# Fitting an antibody to a ParB/Sulfiredoxin domain-containing protein

A loop tryptophan, with an aspartate next door, is the landmark of this site on a ParB/Sulfiredoxin domain-containing protein from Candidatus Shapirobacteria. The binder is an antibody Fv.

Target: MTERMVKLDKNVIFPTGYPRKESSINVGRVTRLEDLSLWDIMVDDIDGLLFVFEGNHRVGRALELAEGQEIPLDVERVSFQRKAEILAFQDKMANNGIRNYPDFIQRMQQLRKEK

Starting design: VH: QVQLVQSGAEVKKPGSSVKVSCKASGYTFTDHSINWVRQAPGQGLEWMGRIIIVSGAADYNGKFKGRVTITADKSTSTAYMELSSLRSEDTAVYYCARPKGRISGFAYWGQGTLVTVSS VL: DIVMTQTPLSLPVTPGEPASISCRSSKSLDEYTDHIFLYWYLQKPGQSPQLLIYQVSNRFSGVPDRFSGSGSGTDFTLKISRVEAEDVGVYYCAQKLLSRVTFGGGTKVEIK

Predicted complex (target, then binder):
Amino acid sequence: MTERMVKLDKNVIFPTGYPRKESSINVGRVTRLEDLSLWDIMVDDIDGLLFVFEGNHRVGRALELAEGQEIPLDVERVSFQRKAEILAFQDKMANNGIRNYPDFIQRMQQLRKEK
Amino acid sequence: QVQLVQSGAEVKKPGSSVKVSCKASGYTFTDHSINWVRQAPGQGLEWMGRIIIVSGAADYNGKFKGRVTITADKSTSTAYMELSSLRSEDTAVYYCARPKGRISGFAYWGQGTLVTVSS
Amino acid sequence: DIVMTQTPLSLPVTPGEPASISCRSSKSLDEYTDHIFLYWYLQKPGQSPQLLIYQVSNRFSGVPDRFSGSGSGTDFTLKISRVEAEDVGVYYCAQKLLSRVTFGGGTKVEIK
Repeated sequence: MTERMVKLDKNVIFPTGYPRKESSINVGRVTRLEDLSLWDIMVDDIDGLLFVFEGNHRVGRALELAEGQEIPLDVERVSFQRKAEILAFQDKMANNGIRNYPDFIQRMQQLRKEK
Repeated sequence: QVQLVQSGAEVKKPGSSVKVSCKASGYTFTDHSINWVRQAPGQGLEWMGRIIIVSGAADYNGKFKGRVTITADKSTSTAYMELSSLRSEDTAVYYCARPKGRISGFAYWGQGTLVTVSS
Repeated sequence: DIVMTQTPLSLPVTPGEPASISCRSSKSLDEYTDHIFLYWYLQKPGQSPQLLIYQVSNRFSGVPDRFSGSGSGTDFTLKISRVEAEDVGVYYCAQKLLSRVTFGGGTKVEIK
């Protein structure tokens, strides 16, 4: 596992979970990247694409606030088994409308507005 | 095998500073954070802060507010914790620790460094 | 900061009997995170702390299966199914929400 400074790029970084309402609200209160806690964001590297293991909502918020800026990520190379698990879960997420961070962010925004 | 070896015990006067070293071996030093935890005599564990070695970024427990500085020297694989404006209540054993992986807690601990602050 | 409250503070046990230690956080440990970073450590007399349990319920390498962790939300428990003499020491729970680490106050387990 290696910590690296990585450019926020919605074509490179992918979520691995569904947006949750309370988490979406909580990160939404942060309006500047420098006020967002970026510690311990963990990703799996699959052929140069980064799949979020921990910090799905914080990465989504960071992309909303400041795409193109660099953030620290804990990067892990994945085993063959872990790669297969990520790709299978990505298929499930896509079938439920979450293919990428733009979809994740849109759902976070919807959740923040629900009464 | 991962080892964290700390500098020896120190006796300090109030108002001075102490700098404890933690030499790491058995792994790639830049791959893992180094955390500092202290324990006053007869008391519990207290996290002081950590350093992300690759970036040099440090995060501190606000209780220590400006008195603690955590640094690292990549060339010697050594982390340092410096505590300034020492008080008698800073008498404690100071540990360095690191995680094994991203979901583990502190799997590896130094042997501890006793710092005694007395007049 | 998130306060971790352990009970009991002292736990005298008879060898071979079960023990249970409670840890309560002042805030839910999944507010921003996808995982619950809740840990248990043992500090045997005269030693550095050692990791027992990570992520609520996973035993660290070499930890006997008589140790088990459970819980969710704000309430977490460490159980020892049959206490042995080498289990004496002080047990600490700890959390890491957004890199801020706090420990519980400790539970001293001793043989009566």

All structures and outcomes here are computed from models of the interface, not measured. Binder residues are marked HC (heavy chain) or LC (light chain), unmarked residues are the target's, and numbering is sequential along each chain.

## Round 1

Problem: Is HC H32W/I52K/R102F with LC K96N predicted to be deleterious to binding?

Solution: Yes, severely, and the complex cannot be modelled reliably. In the starting design, HC R102 forms salt bridges with target D44 and E76, and LC K96 with D40. Removing both positive charges may explain the loss, though no mutation is isolated.

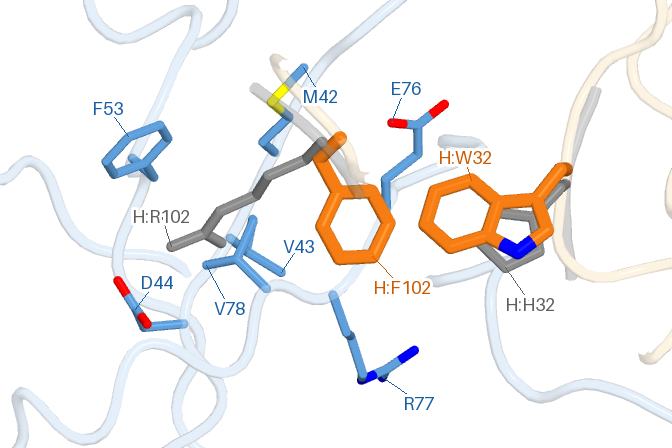
HC R102F/H32W near target D44, F53 and E76, with old side chains gray, new ones orange and target residues blue. Here and below, any dashes link polar atoms that lie close in one sampled model; the description keeps to bonds found in a majority of the models.

## Round 2

Problem: Could HC R50N/D59G weaken the modelled interaction?

Solution: Yes, it likely does, and placement becomes uncertain. Both original residues rest against target W39, and HC R50 also pairs with D40. Neutral asparagine and tiny glycine probably surrender that charge pairing and coverage of the ring.

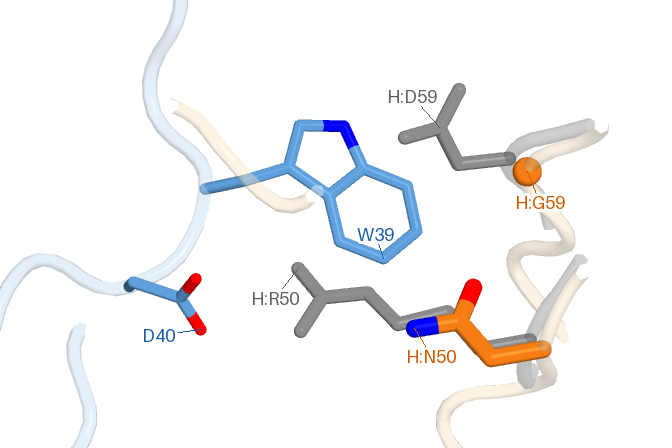
HC R50N/D59G beside target W39 and D40.

## Round 3

Problem: Is predicted binding worse or better with LC T33S/D34S?

Solution: Worse, with no dependable pose. LC T33 hydrogen-bonds to target R20 through its backbone, which serine could also do. LC D34 bonds to N56 and the backbone of G55 and N56, a network that shorter serine may not reach.

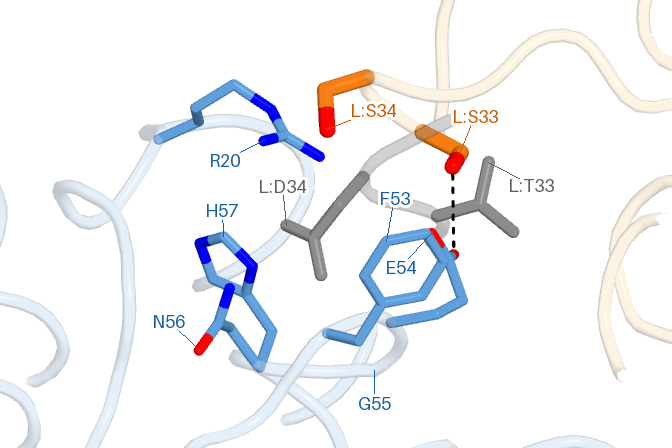
LC T33S/D34S near target R20, G55 and N56.

## Round 4

Problem: Does HC D59F/R102Y with LC E31Y/F37K improve predicted binding?

Solution: No, it falls sharply, and the new contacts are unresolved. Tyrosine cannot reproduce the salt bridges of HC R102, while lysine removes the LC F37 ring lying against target M42 and E54. Either could contribute.

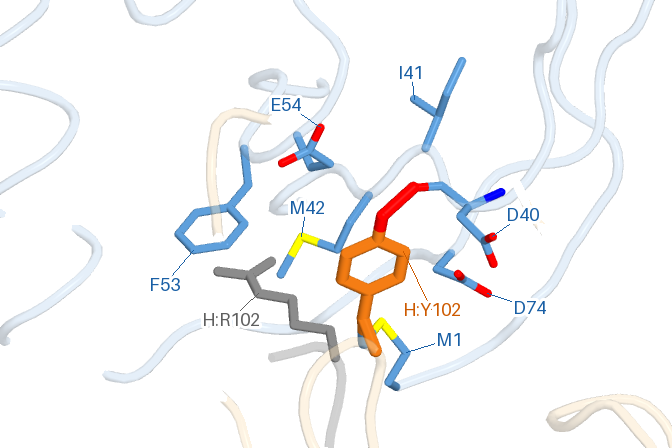
HC R102Y with target M1, M42 and F53.

## Round 5

Problem: Does LC T33I/D34R/F37P/K96N affect modelled binding?

Solution: It seems to: binding weakens greatly, and no trustworthy pose emerges. Arginine may crowd the loop that LC D34 grips, proline may distort CDR-L1, and asparagine lacks the charge to pair with target D40.

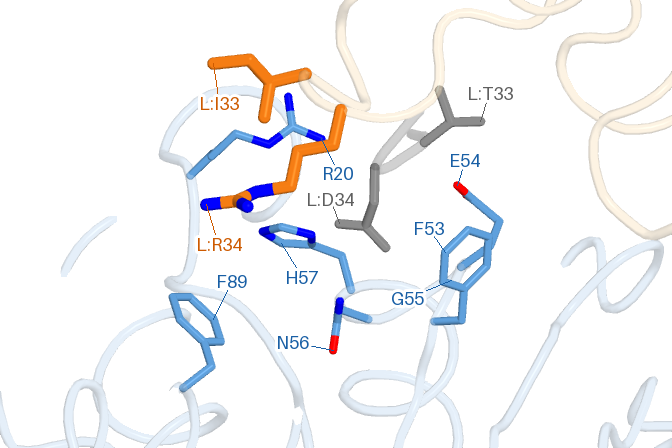
LC T33I/D34R, overlaid on the earlier design's pose, near target R20, E54 and N56.

## Round 6

Problem: Does the HC D31G, LC S99I variant lose predicted affinity?

Solution: Yes, and its placement is doubtful. HC D31 only grazes the target's N-terminus here, whereas LC S99 sits against W39 and bonds through its backbone to D40. Branched isoleucine may fit poorly there. The starting design still leads.

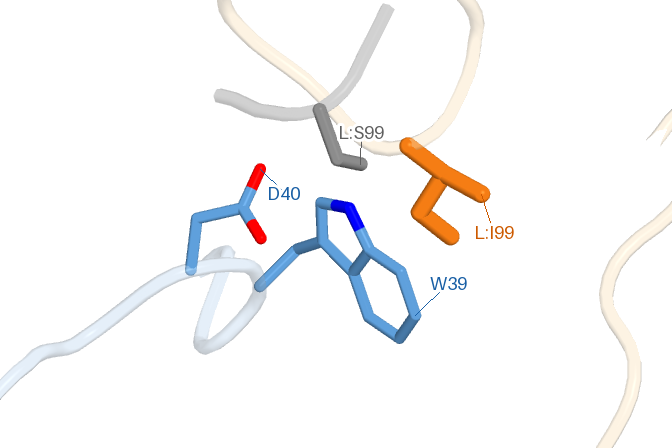
LC S99I beside target W39 and D40.

## Round 7

Problem: Is HC I52S/S55T/R102K with LC T33D deleterious to predicted binding?

Solution: No, it is advantageous, and becomes the best design so far. HC S52 replaces hydrophobic contact with target E3 by a hydrogen bond, plausibly a better match for a carboxylate, and still touches W39. HC T55 reaches P72. HC K102 keeps the D44 salt bridge, though not the one to E76.

LC D33 retains the backbone bond to R20 but brings negative charge near E54. Nearby, LC Y32 gains a backbone bond to R20. No single mutation can claim the gain.

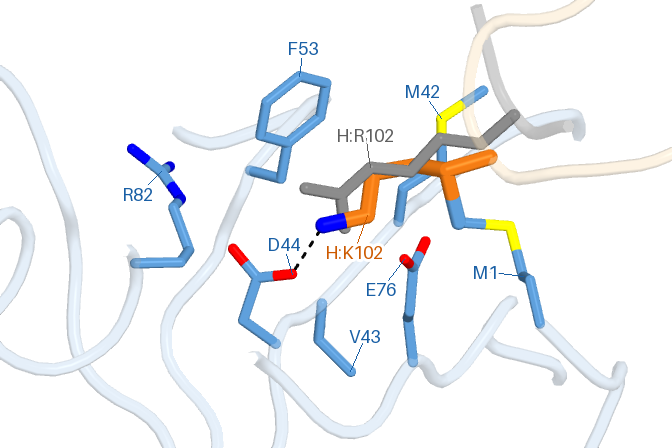
HC R102K among target M42, D44, F53 and E76.

## Round 8

Problem: Could HC S52T/D59T weaken the modelled interaction?

Solution: Yes, probably by a lot. The binder shifts, neither threonine holds a steady contact, and HC R50 loses target W39 and D40. Threonine's branching may disturb the fit around the tryptophan, and a new salt bridge from LC D33 to R58 apparently cannot compensate.

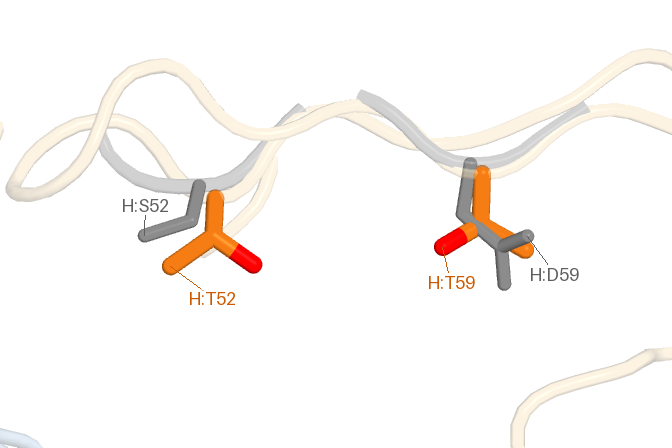
HC S52T/D59T, with the old binder overlaid on the new pose and no target residue near enough to draw.

## Round 9

Problem: Is predicted binding worse or better with HC A57K and LC F37Y?

Solution: Better, and both mutations carry forward. LC Y37 keeps its ring against target E54 and adds a hydrogen bond, as its hydroxyl allows. HC position 57 only brushes W39 before and after, so tyrosine is the likelier, though unproven, contributor.

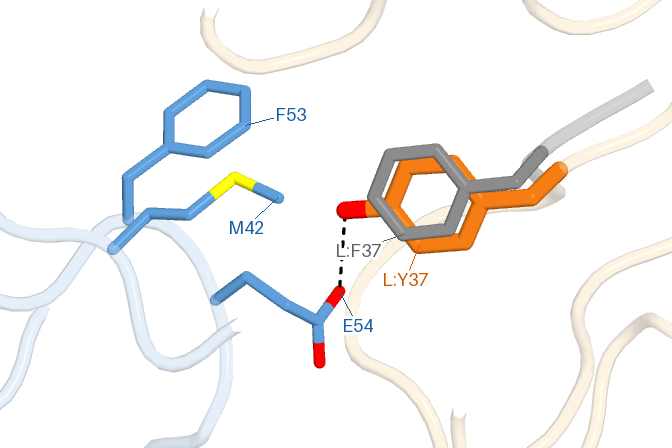
LC F37Y beside target M42, F53 and E54.

## Round 10

Problem: Does LC D34Y improve predicted binding?

Solution: No, it drops steeply, leaving no credible pose. In the best design so far, LC D34 forms a salt bridge with target R20 and hydrogen bonds along E54, G55 and N56. This lone mutation suggests that a bulky neutral ring cannot replace the compact carboxylate.

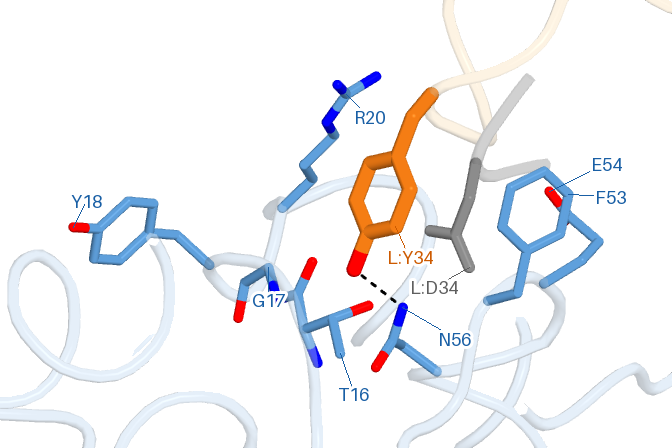
LC D34Y near target R20, E54 and N56.

## Round 11

Problem: Does HC D31Q/I51L/A58W with LC Y37F affect modelled binding?

Solution: It seems to: binding weakens. LC F37 loses the hydrogen bond to target E54, and HC Q31 lacks the backbone pairing HC D31 makes with E3. The other two positions remain marginal to W39. This supports a role for the tyrosine hydroxyl without isolating it.

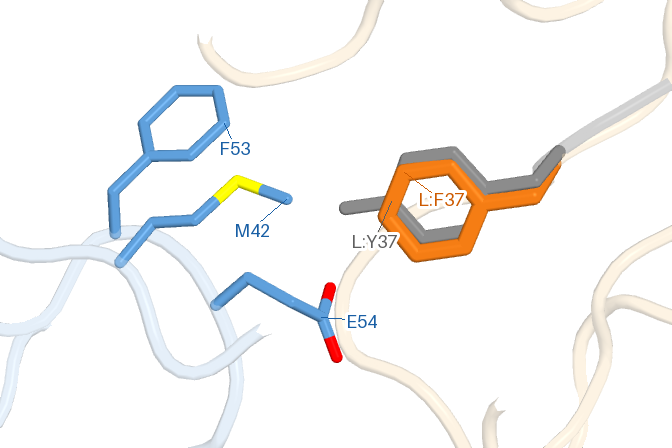
LC Y37F beside target M42, F53 and E54.

## Round 12

Problem: Does the HC I51M/D59L, LC D30K/S99D variant lose predicted affinity?

Solution: Yes, a great deal. LC D99 trades serine's hydrogen bonds to target D40 and the W39 backbone for one to S37, and its charge may be unwelcome near D40. LC Y32 also loses its hold on R20, E22 and S23. HC L59 still meets W39, and the other two mutations stay peripheral.

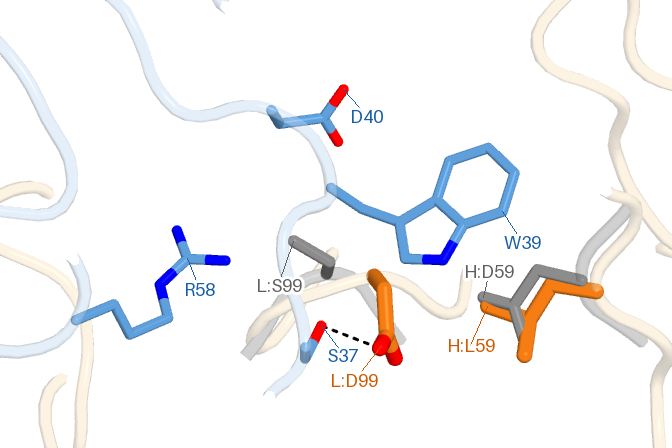
LC S99D and HC D59L near target S37, W39 and D40.

## Round 13

Problem: Is LC E31D/H35V predicted to be deleterious to binding?

Solution: Yes, strongly, with no reliable complex. LC E31 has no steady contact at this stage, but LC H35 lies against target F53 and hydrogen-bonds to its backbone and to E54. Valine's nonpolar side chain cannot form such bonds, making it the likelier cause.

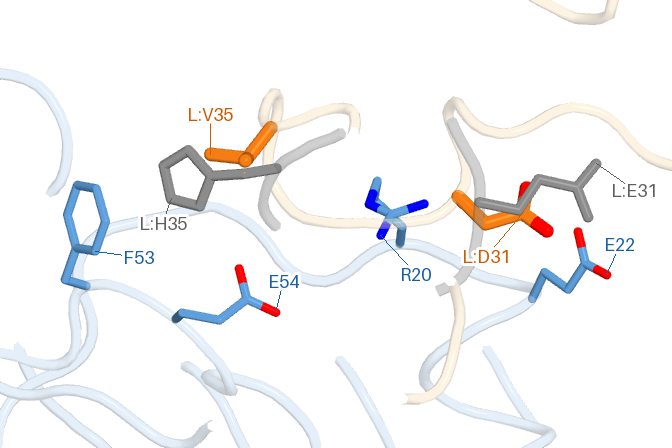
LC E31D/H35V near target R20, F53 and E54.

## Round 14

Problem: Could HC S52G with LC K96R weaken the modelled interaction?

Solution: Yes, it likely does. LC R96 preserves the salt bridge to target D40, but HC G52 gives up the E3 hydrogen bond and W39 packing. HC D31 and HC V54 also lose contacts with the target's N-terminal strand. That points toward glycine without clearing arginine.

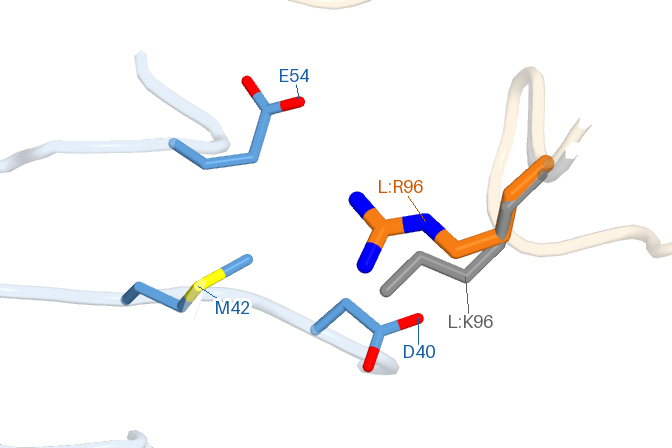
LC K96R with target D40, M42 and E54.

## Round 15

Problem: Is predicted binding worse or better with LC L98T?

Solution: Better, giving a new best design so far. Leucine merely skims target N26, and threonine S37. Elsewhere, LC E31 gains a backbone bond to S23, while HC K102 and HC I103 lose packing with E76 and F53, respectively. These contacts do not clearly explain the gain.

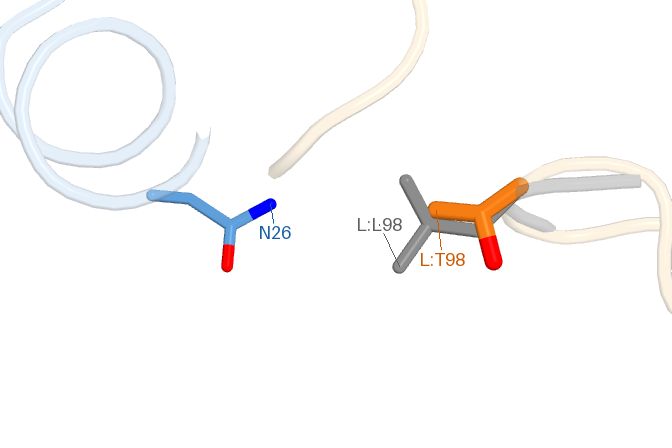
LC L98T near target N26.

## Round 16

Problem: Does LC F60Y/T98L improve predicted binding?

Solution: No, it is far worse. Neither new residue steadily touches the target, and HC I103 even regains contact with F53, so the contacts leave the drop unexplained. Undoing the previous gain plausibly contributes, but LC F60Y may too.

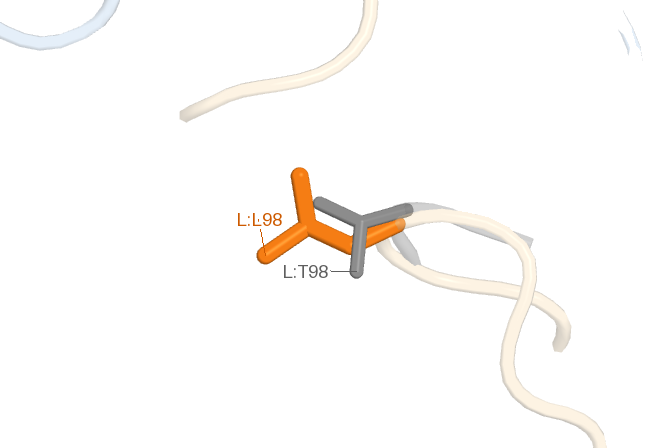
LC T98L, with no target residue near enough to draw.

## What the target wants

The overall best design comes from round 15 and is predicted to bind far better than the start. It carries HC I52S/S55T/A57K/R102K and LC T33D/F37Y/L98T.

Final design: VH: QVQLVQSGAEVKKPGSSVKVSCKASGYTFTDHSINWVRQAPGQGLEWMGRISIVTGKADYNGKFKGRVTITADKSTSTAYMELSSLRSEDTAVYYCARPKGKISGFAYWGQGTLVTVSS VL: DIVMTQTPLSLPVTPGEPASISCRSSKSLDEYDDHIYLYWYLQKPGQSPQLLIYQVSNRFSGVPDRFSGSGSGTDFTLKISRVEAEDVGVYYCAQKLTSRVTFGGGTKVEIK

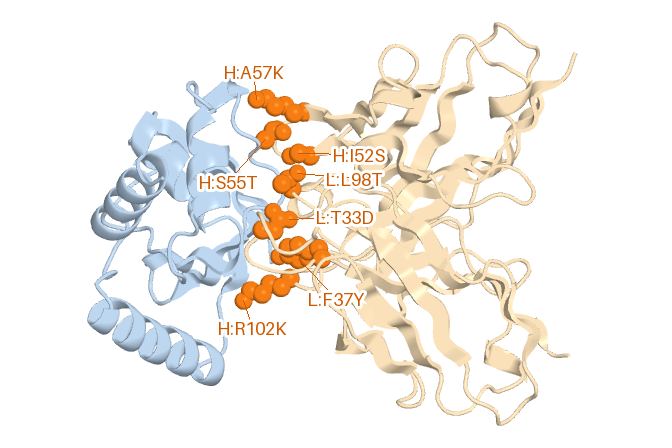
The final complex, with the target pale blue, the binder pale orange and side chains that differ from the start as orange spheres.

The predictions favor positive charges facing the target's aspartates: HC R50 and LC K96 at D40, and HC K102 at D44, where the long side chain also lies against M1, M42 and F53. Around W39, they favor packing from HC R50 and HC D59, plus small serines at HC 52 and LC 99 that hydrogen-bond to E3 and D40, respectively.

From F53 to N56, the models favor precise polar partners: compact, acidic LC D34, and the hydrogen-bonding rings of LC H35 and LC Y37. Threonine is preferred to leucine at LC 98, for unclear reasons.

The clearest thing to avoid is a bulky ring in place of LC D34. Combined mutations also argue, less directly, against neutralizing the basic residues, replacing LC H35 with a nonpolar side chain, or substituting the two serines beside W39.